An arginine flanked by a serine and a phenylalanine, on a strand of the flagellar protein FlbD from Micrococcales, marked the site addressed by this nanobody. All structures and binding outcomes described here were computed, and none was measured in an assay.

The target sequence, which may be one domain of the protein, was: MIVLTRLNHSRFAVNPDLIERVQAAPDTTITLVDGATFVVTESMNKVIEEITDFRARVLATAAVLSRADDPQEER

The starting nanobody, a VHH of 125 residues, was: QVQLQESGGGLVQPGGSLRLSCAASGFTFGLYIFGWFRQAPGKEREFVAASNPRIRSTNYADSVKGRFTISTDNAKNTVYLQMNSLNSGDTAVYYCAAERSPLIILLDEEDYEYWGQGTQVTVSS

Modelled complex:
Amino acid sequence: MIVLTRLNHSRFAVNPDLIERVQAAPDTTITLVDGATFVVTESMNKVIEEITDFRARVLATAAVLSRADDPQEER
Amino acid sequence: QVQLQESGGGLVQPGGSLRLSCAASGFTFGLYIFGWFRQAPGKEREFVAASNPRIRSTNYADSVKGRFTISTDNAKNTVYLQMNSLNSGDTAVYYCAAERSPLIILLDEEDYEYWGQGTQVTVSS
Repeated sequence: MIVLTRLNHSRFAVNPDLIERVQAAPDTTITLVDGATFVVTESMNKVIEEITDFRARVLATAAVLSRADDPQEER
Repeated sequence: QVQLQESGGGLVQPGGSLRLSCAASGFTFGLYIFGWFRQAPGKEREFVAASNPRIRSTNYADSVKGRFTISTDNAKNTVYLQMNSLNSGDTAVYYCAAERSPLIILLDEEDYEYWGQGTQVTVSS
């Protein structure tokens, strides 16, 4: 999940897979797959960076776990 | 009508464990987020953990991550907080909270409408 901040300064965590679109005009608006919308203080580029960083960390962690141990051998 | 009642607090030694329960009557669990907050003497109430059962997602404060686990039992209409490796910094009144769920987790107390009365957890040195 990524953490975003509404204009009233309250924070929420959202799964990026549930974000349908991100728009800026001029405030950044997040639209979820259920149609709910949130206006956030983060710029659109910052939201994109947070999503990218989250997905990059997931991939990096999976790669480390796959390579960290010896392959299983069956006898 | 939505009602929340915490239980399971008490006195525990450092390194010990407790499991808090929150009985949640009048809820459809798929429609609500559940959170735990705590308030130590002389401090502001702070976020501990939250669960959105609809999207099966949880979030934890950094100070409790790896030690505390939030869970739900829909059949019993109950929210739990399993607290392990307790230390003196965990001494506080613990509150259960609920709010109607969007597809997010709410991290701040201002966003929760429904609150329990609180249960005291004391970690003695």

Residues are numbered sequentially along each chain, not by an antibody scheme. In the starting model, the binder's CDR3 lay along the target strand running from Ser10 to Val14, with backbone hydrogen bonds to Arg11 and Ala13. CDR2 touched the target's Met1 and Leu18.

## Variant 1: L107W

L107W put the largest aromatic side chain in place of a CDR3 leucine that packed against the target's Val3, Arg11 and Phe12 and shared a backbone hydrogen bond with Arg11. With this replacement, predicted binding went down. The model gave no reliable placement of the binder, so new contacts could not be read. The indole ring may have been too bulky for a spot so close to the paired backbones.

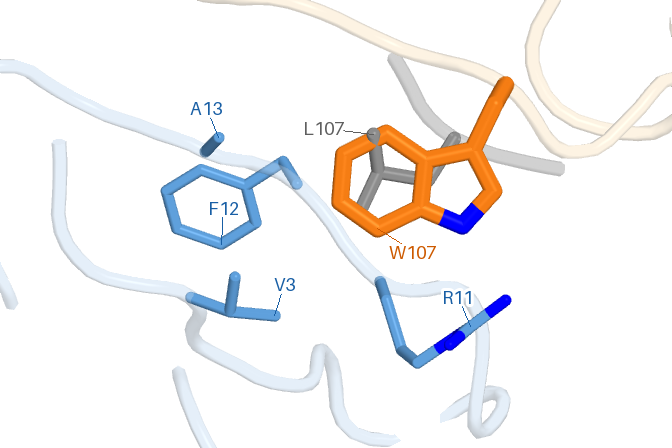
L107W is shown beside the target's Val3, Arg11, Phe12 and Ala13, with the old side chain in gray, the new one in orange and target residues in blue. Dashes in these pictures mark polar contacts in a single prediction; the discussion ignores those that don't recur across predictions.

## Variant 2: L107S

L107S exchanged the same leucine, lying against the target's Val3, Arg11 and Phe12, for a small polar residue. Applied to the starting design, it was predicted to be detrimental to binding, and the docking became uncertain. Serine can make the same backbone hydrogen bond, so the likelier cost was the loss of nonpolar surface against Val3 and Phe12.

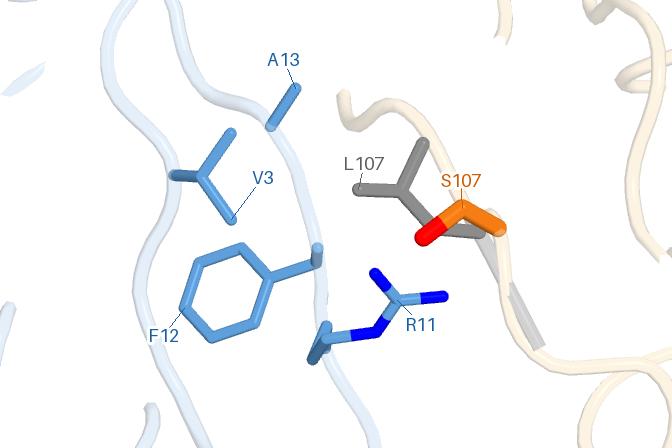
L107S is laid onto the earlier design's pose, with the target's Val3, Arg11, Phe12 and Ala13.

## Variant 3: D108L

In CDR3, Asp108 packed against the target's Ser10 and Arg11, hydrogen-bonded to the Arg11 backbone and formed a salt bridge with its side chain. Modelled binding under D108L was impaired, with no dependable pose. Leucine is close to aspartate in shape but has neither charge nor hydrogen-bonding atoms in its side chain, which suggested that this position needed polar chemistry.

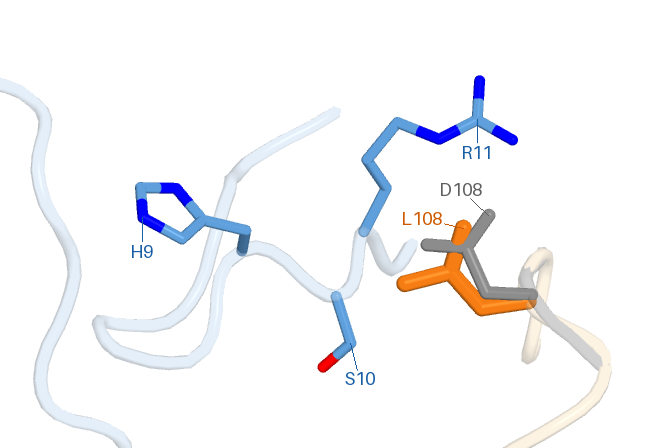
D108L is overlaid on the earlier design's pose, near the target's His9, Ser10 and Arg11.

## Variant 4: L107E

L107E placed a negative charge where leucine had met the target's Val3, Arg11 and Phe12. The binder was then expected to bind less readily, and its position on the target was unresolved. Although Arg11 offered a positive charge nearby, a carboxylate was probably a poor partner for the valine and phenylalanine, and costly to shield from water.

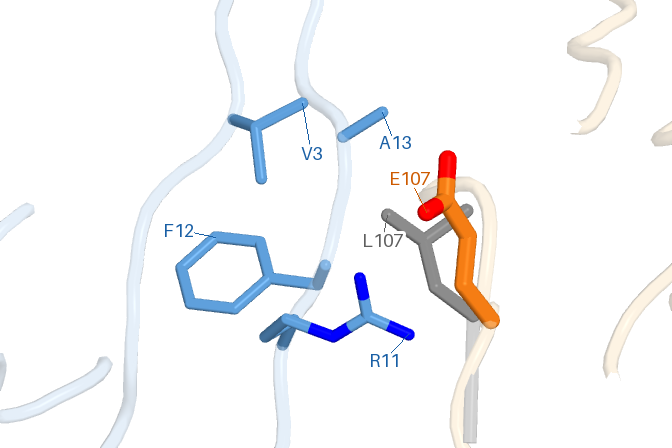
L107E is placed on the earlier design's pose, among the target's Val3, Arg11, Phe12 and Ala13.

## Variant 5: L106I

L106I changed a CDR3 leucine that only grazed the target's Arg6, Arg11 and Phe12. Compared with the best design so far, it produced looser predicted binding and no trustworthy complex. Such light contacts did not explain the loss. Isoleucine branches right next to the backbone, and may have disturbed the loop between two residues that paired with the target strand.

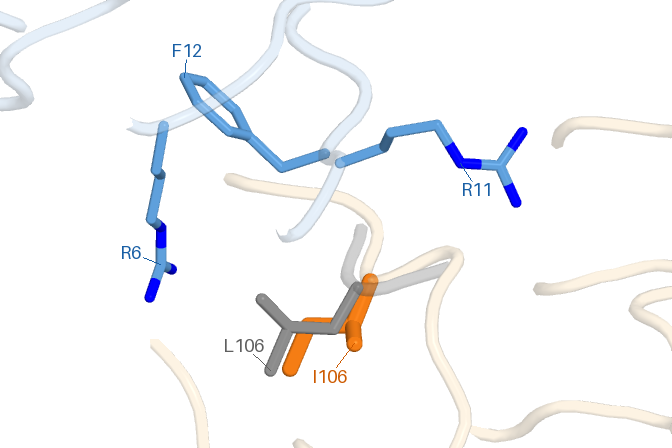
L106I is shown with the target's Arg6, Arg11 and Phe12.

## Variant 6: T58L

T58L substituted a larger, nonpolar side chain for a CDR2 threonine in marginal contact with the target's Met1. Computed binding dropped, and the model did not settle on a pose. The contacts offered no clear reason, though an effect on the shape of CDR2 was possible.

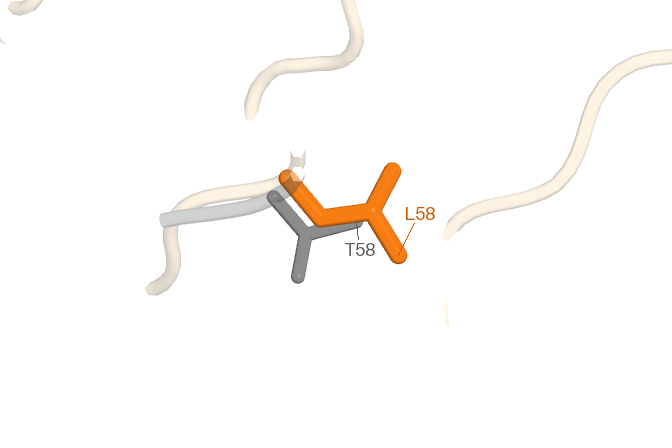
T58L is shown with no target residue close enough to be drawn.

## Variant 7: D108A

D108A trimmed to a methyl group the aspartate that lay against the target's Ser10 and made a salt bridge and hydrogen bond with Arg11. This replacement was predicted to harm binding, and left the binder without a clear placement. Since small and large nonpolar residues had both lost ground here, the missing carboxylate was the likely common cause.

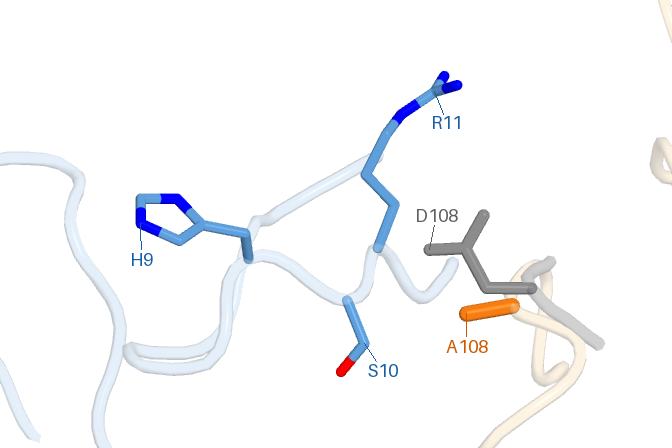
D108A is shown near the target's His9, Ser10 and Arg11.

## Variant 8: I33T

I33T made a CDR1 residue smaller and more polar, at a position where isoleucine had no persistent contact with the target. Predicted binding under I33T was improved, and this became the best design so far. Thr33 made no lasting contact either, so the gain was presumably indirect, perhaps through the way CDR1 supported the neighboring loops.

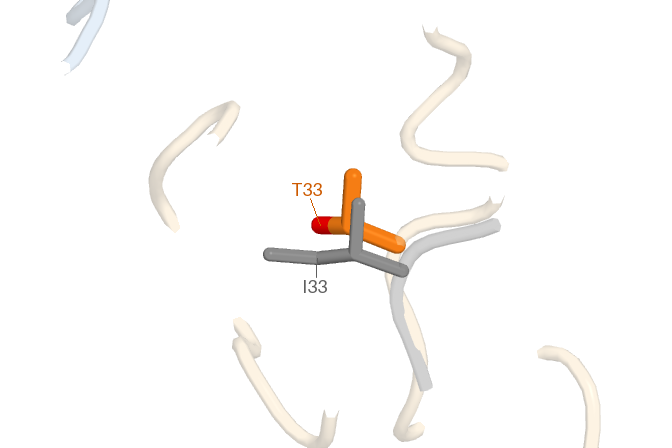
I33T is shown with no target residue near enough to appear.

## Variant 9: S57R

On the design carrying I33T, S57R introduced a long, charged side chain where a CDR2 serine rested against the target's Met1. The binder was now predicted to bind far less readily, and no credible pose emerged. Arginine may have crowded this end of the target chain, where a free amino terminus could also repel it.

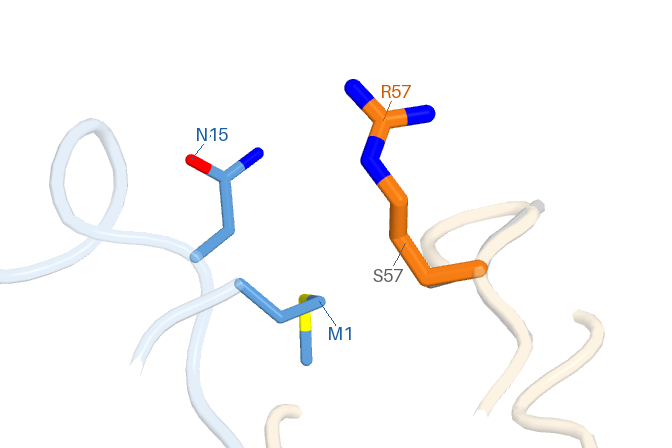
S57R is shown with the target's Met1 and Asn15.

## Variant 10: L106I

L106I was made again, now alongside Thr33, at the leucine that brushed the target's Arg6, Arg11 and Phe12. Against the best design so far, it gave much looser modelled binding, again with uncertain docking. The same direction in both backgrounds pointed to a problem with isoleucine itself, possibly its branching, although the contacts did not establish this.

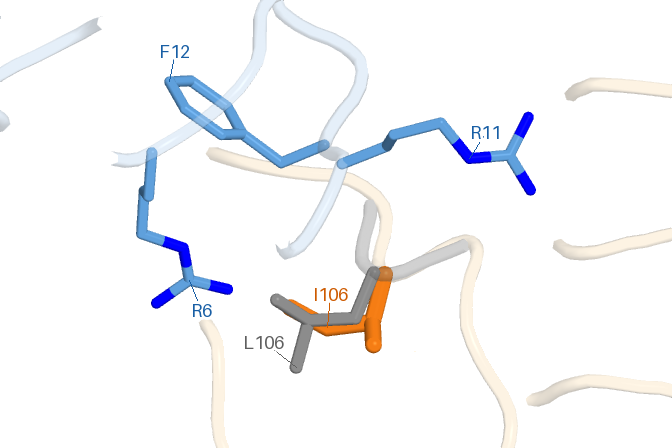
L106I, in the design carrying I33T, is shown beside the target's Arg6, Arg11 and Phe12.

## Variant 11: L107Y

L107Y brought a phenol ring to the position where leucine packed against the target's Val3, Arg11 and Phe12. Predicted binding fell steeply, and the complex could not be modelled with confidence. As with tryptophan, a large rigid ring probably fitted poorly in the space that leucine had filled.

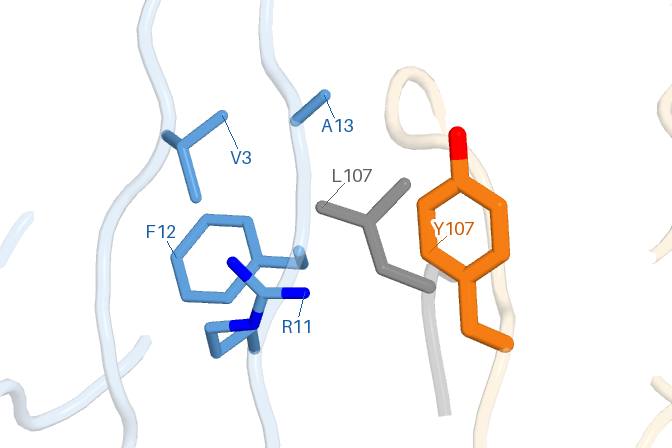
L107Y is shown among the target's Val3, Arg11, Phe12 and Ala13.

## Variant 12: S101A

S101A removed the hydroxyl from a CDR3 serine that had no steady contact with the target. Applied to the best design so far, it was predicted to be highly beneficial for binding, and was carried forward with I33T.

Ala101 also stayed clear of the target. Elsewhere, the binder's Glu110 now packed against the target's Ser10, and its Leu103 regained a contact with Leu18 seen in the starting model. Alanine may have favored a loop shape that presented these residues better.

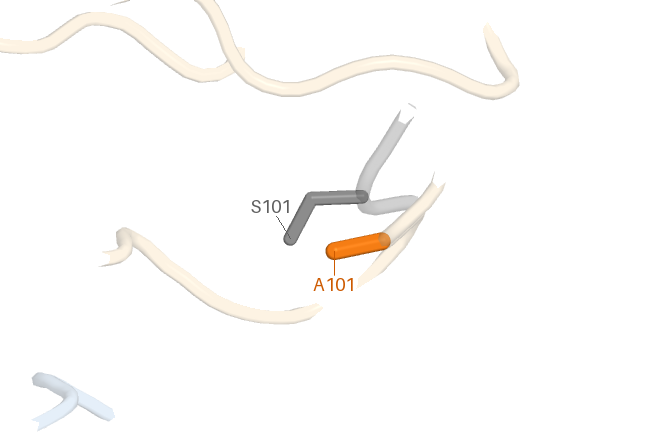
S101A is shown with no target residue close enough to be included.

## Variant 13: L103I

L103I moved the branch point of a CDR3 leucine that packed against the target's Leu18, Leu32 and Asp34. Computed binding under this replacement was weakened, and leucine was retained. Ile103 touched the same residues, so the contacts did not account for the difference. Leucine's shape may simply have fitted this largely nonpolar patch more closely.

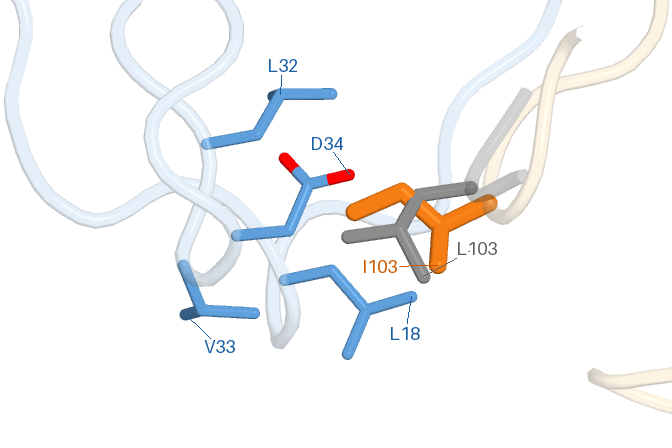
L103I is shown with the target's Leu18, Leu32, Val33 and Asp34.

## Variant 14: L106N

L106N put an amide in place of the leucine that skimmed the target's Arg6, Arg11 and Phe12. The binder was then expected to bind more readily, and Asn106 joined Thr33 and Ala101 in the best design so far.

Asn106 hydrogen-bonded to the target's Arg6. The binder's Arg54 gained a salt bridge with Asp34, while its Leu107 added a backbone hydrogen bond to Arg11 and packing against Ala13. The contacts of the binder's Ser57 with Met1 and Leu103 with Leu18 were lost. Asparagine branches at the same carbon as leucine, unlike isoleucine, so it plausibly kept a workable loop shape while offering Arg6 a polar partner.

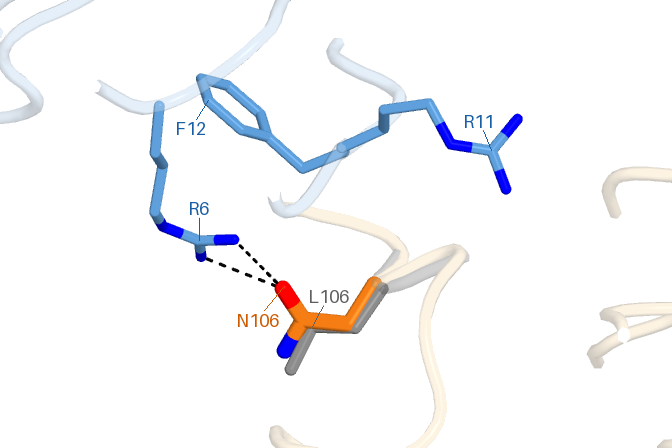
L106N is shown with the target's Arg6, Arg11 and Phe12.

## Variant 15: P102R

P102R exchanged a CDR3 proline with no lasting target contact for a long, positive side chain. Compared with the best design so far, it produced tighter predicted binding and was kept.

Arg102 packed against the target's Phe38, but also came close to the like charge of Arg6. Arginine can lie favorably against an aromatic ring, and this may have outweighed the repulsion. Release of proline's backbone constraint could also have contributed.

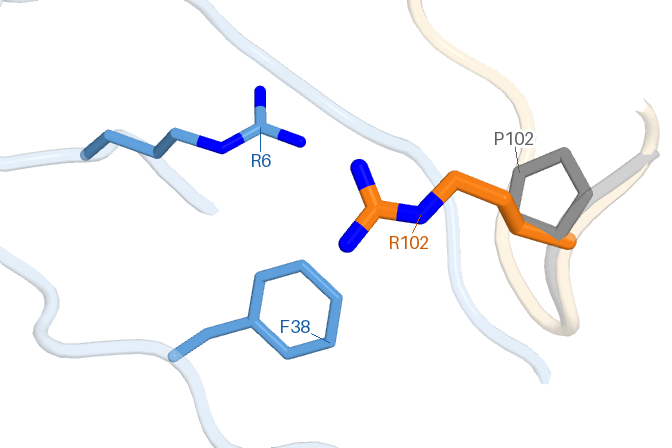
P102R is shown with the target's Arg6 and Phe38.

## Variant 16: I104P

I104P put proline at a CDR3 position where isoleucine packed against the target's Phe12, Val14 and Phe38. Modelled binding went down sharply, and no reliable pose remained. Proline probably both withdrew packing from this hydrophobic cluster and bent the backbone beside the binder's Ile105, which hydrogen-bonded to the target's Ala13.

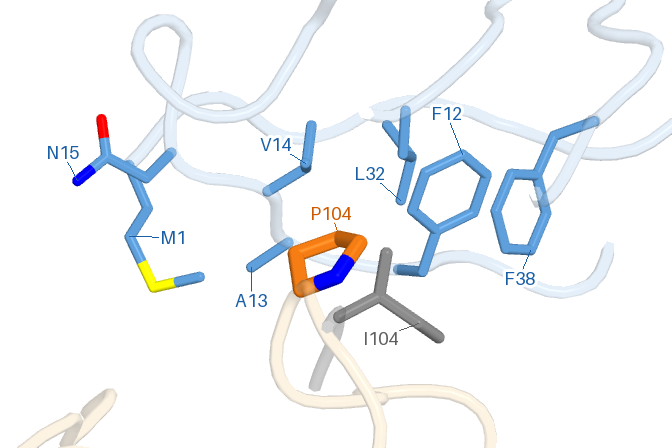
I104P is laid onto the earlier design's pose, with the target's Met1, Phe12, Ala13, Val14, Asn15, Leu32 and Phe38.

## Variant 17: L107F

L107F replaced the leucine that by now packed against the target's Val3, Arg11, Phe12 and Ala13 and hydrogen-bonded to Arg11 through its backbone. It was predicted to be strongly detrimental to binding, and was not kept.

Phe107 still touched Val3, Arg11 and Ala13 and kept the backbone-to-backbone bond, but lost Phe12 and the additional hydrogen bond to Arg11. The binder's Asp108 lost its packing and salt bridge with Arg11, and its Glu110 left Ser10, although Leu103 returned to Leu18. The ring apparently shifted the adjoining stretch of CDR3, which may also have been the trouble with tyrosine and tryptophan.

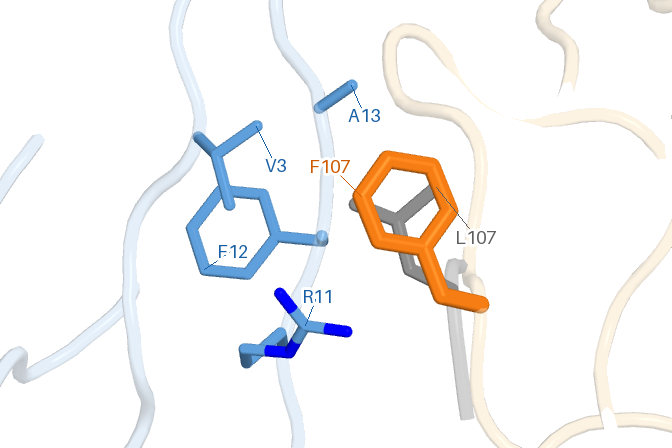
L107F is shown with the target's Val3, Arg11, Phe12 and Ala13.

## The final design

The best design overall was variant 15, carrying I33T, S101A, L106N and P102R. It was predicted to bind far better than the starting nanobody, and its interface was modelled with confidence.

Its sequence was: QVQLQESGGGLVQPGGSLRLSCAASGFTFGLYTFGWFRQAPGKEREFVAASNPRIRSTNYADSVKGRFTISTDNAKNTVYLQMNSLNSGDTAVYYCAAERARLIINLDEEDYEYWGQGTQVTVSS

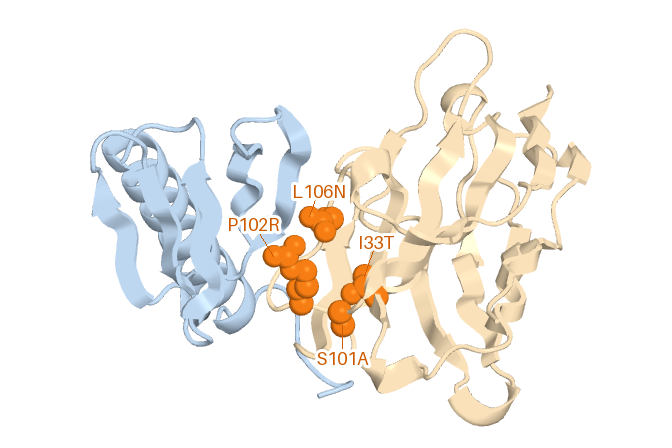
The whole final complex is shown with the target in pale blue, the binder in pale orange and the side chains that differ from the start as orange spheres.

## What the target wanted from a binder

The predictions favored a CDR3 that ran along the target strand, with the backbones of Ile105 and Leu107 bonded to the target's Ala13 and Arg11. Aliphatic side chains carried the packing: Leu103 against Leu32, Ile104 against Phe12, Val14 and Phe38, and Leu107 against Val3 and Phe12. At binder position 107, leucine was preferred to every aromatic, small or acidic replacement tried.

Around that core, the models favored polar partners for the target's arginines: an acid at binder position 108 for Arg11, and asparagine at 106 for Arg6. The binder's Asp111 also paired with Arg6 and its Arg54 with Asp34, though neither was varied. Arginine at 102 was favored beside the target's Phe38, as were Thr33 and Ala101, which lacked steady target contacts of their own.

The predictions argued against nonpolar residues at binder position 108, isoleucine at 103 or 106, proline at 104, and the bulkier arginine at 57 and leucine at 58, near the target's Met1.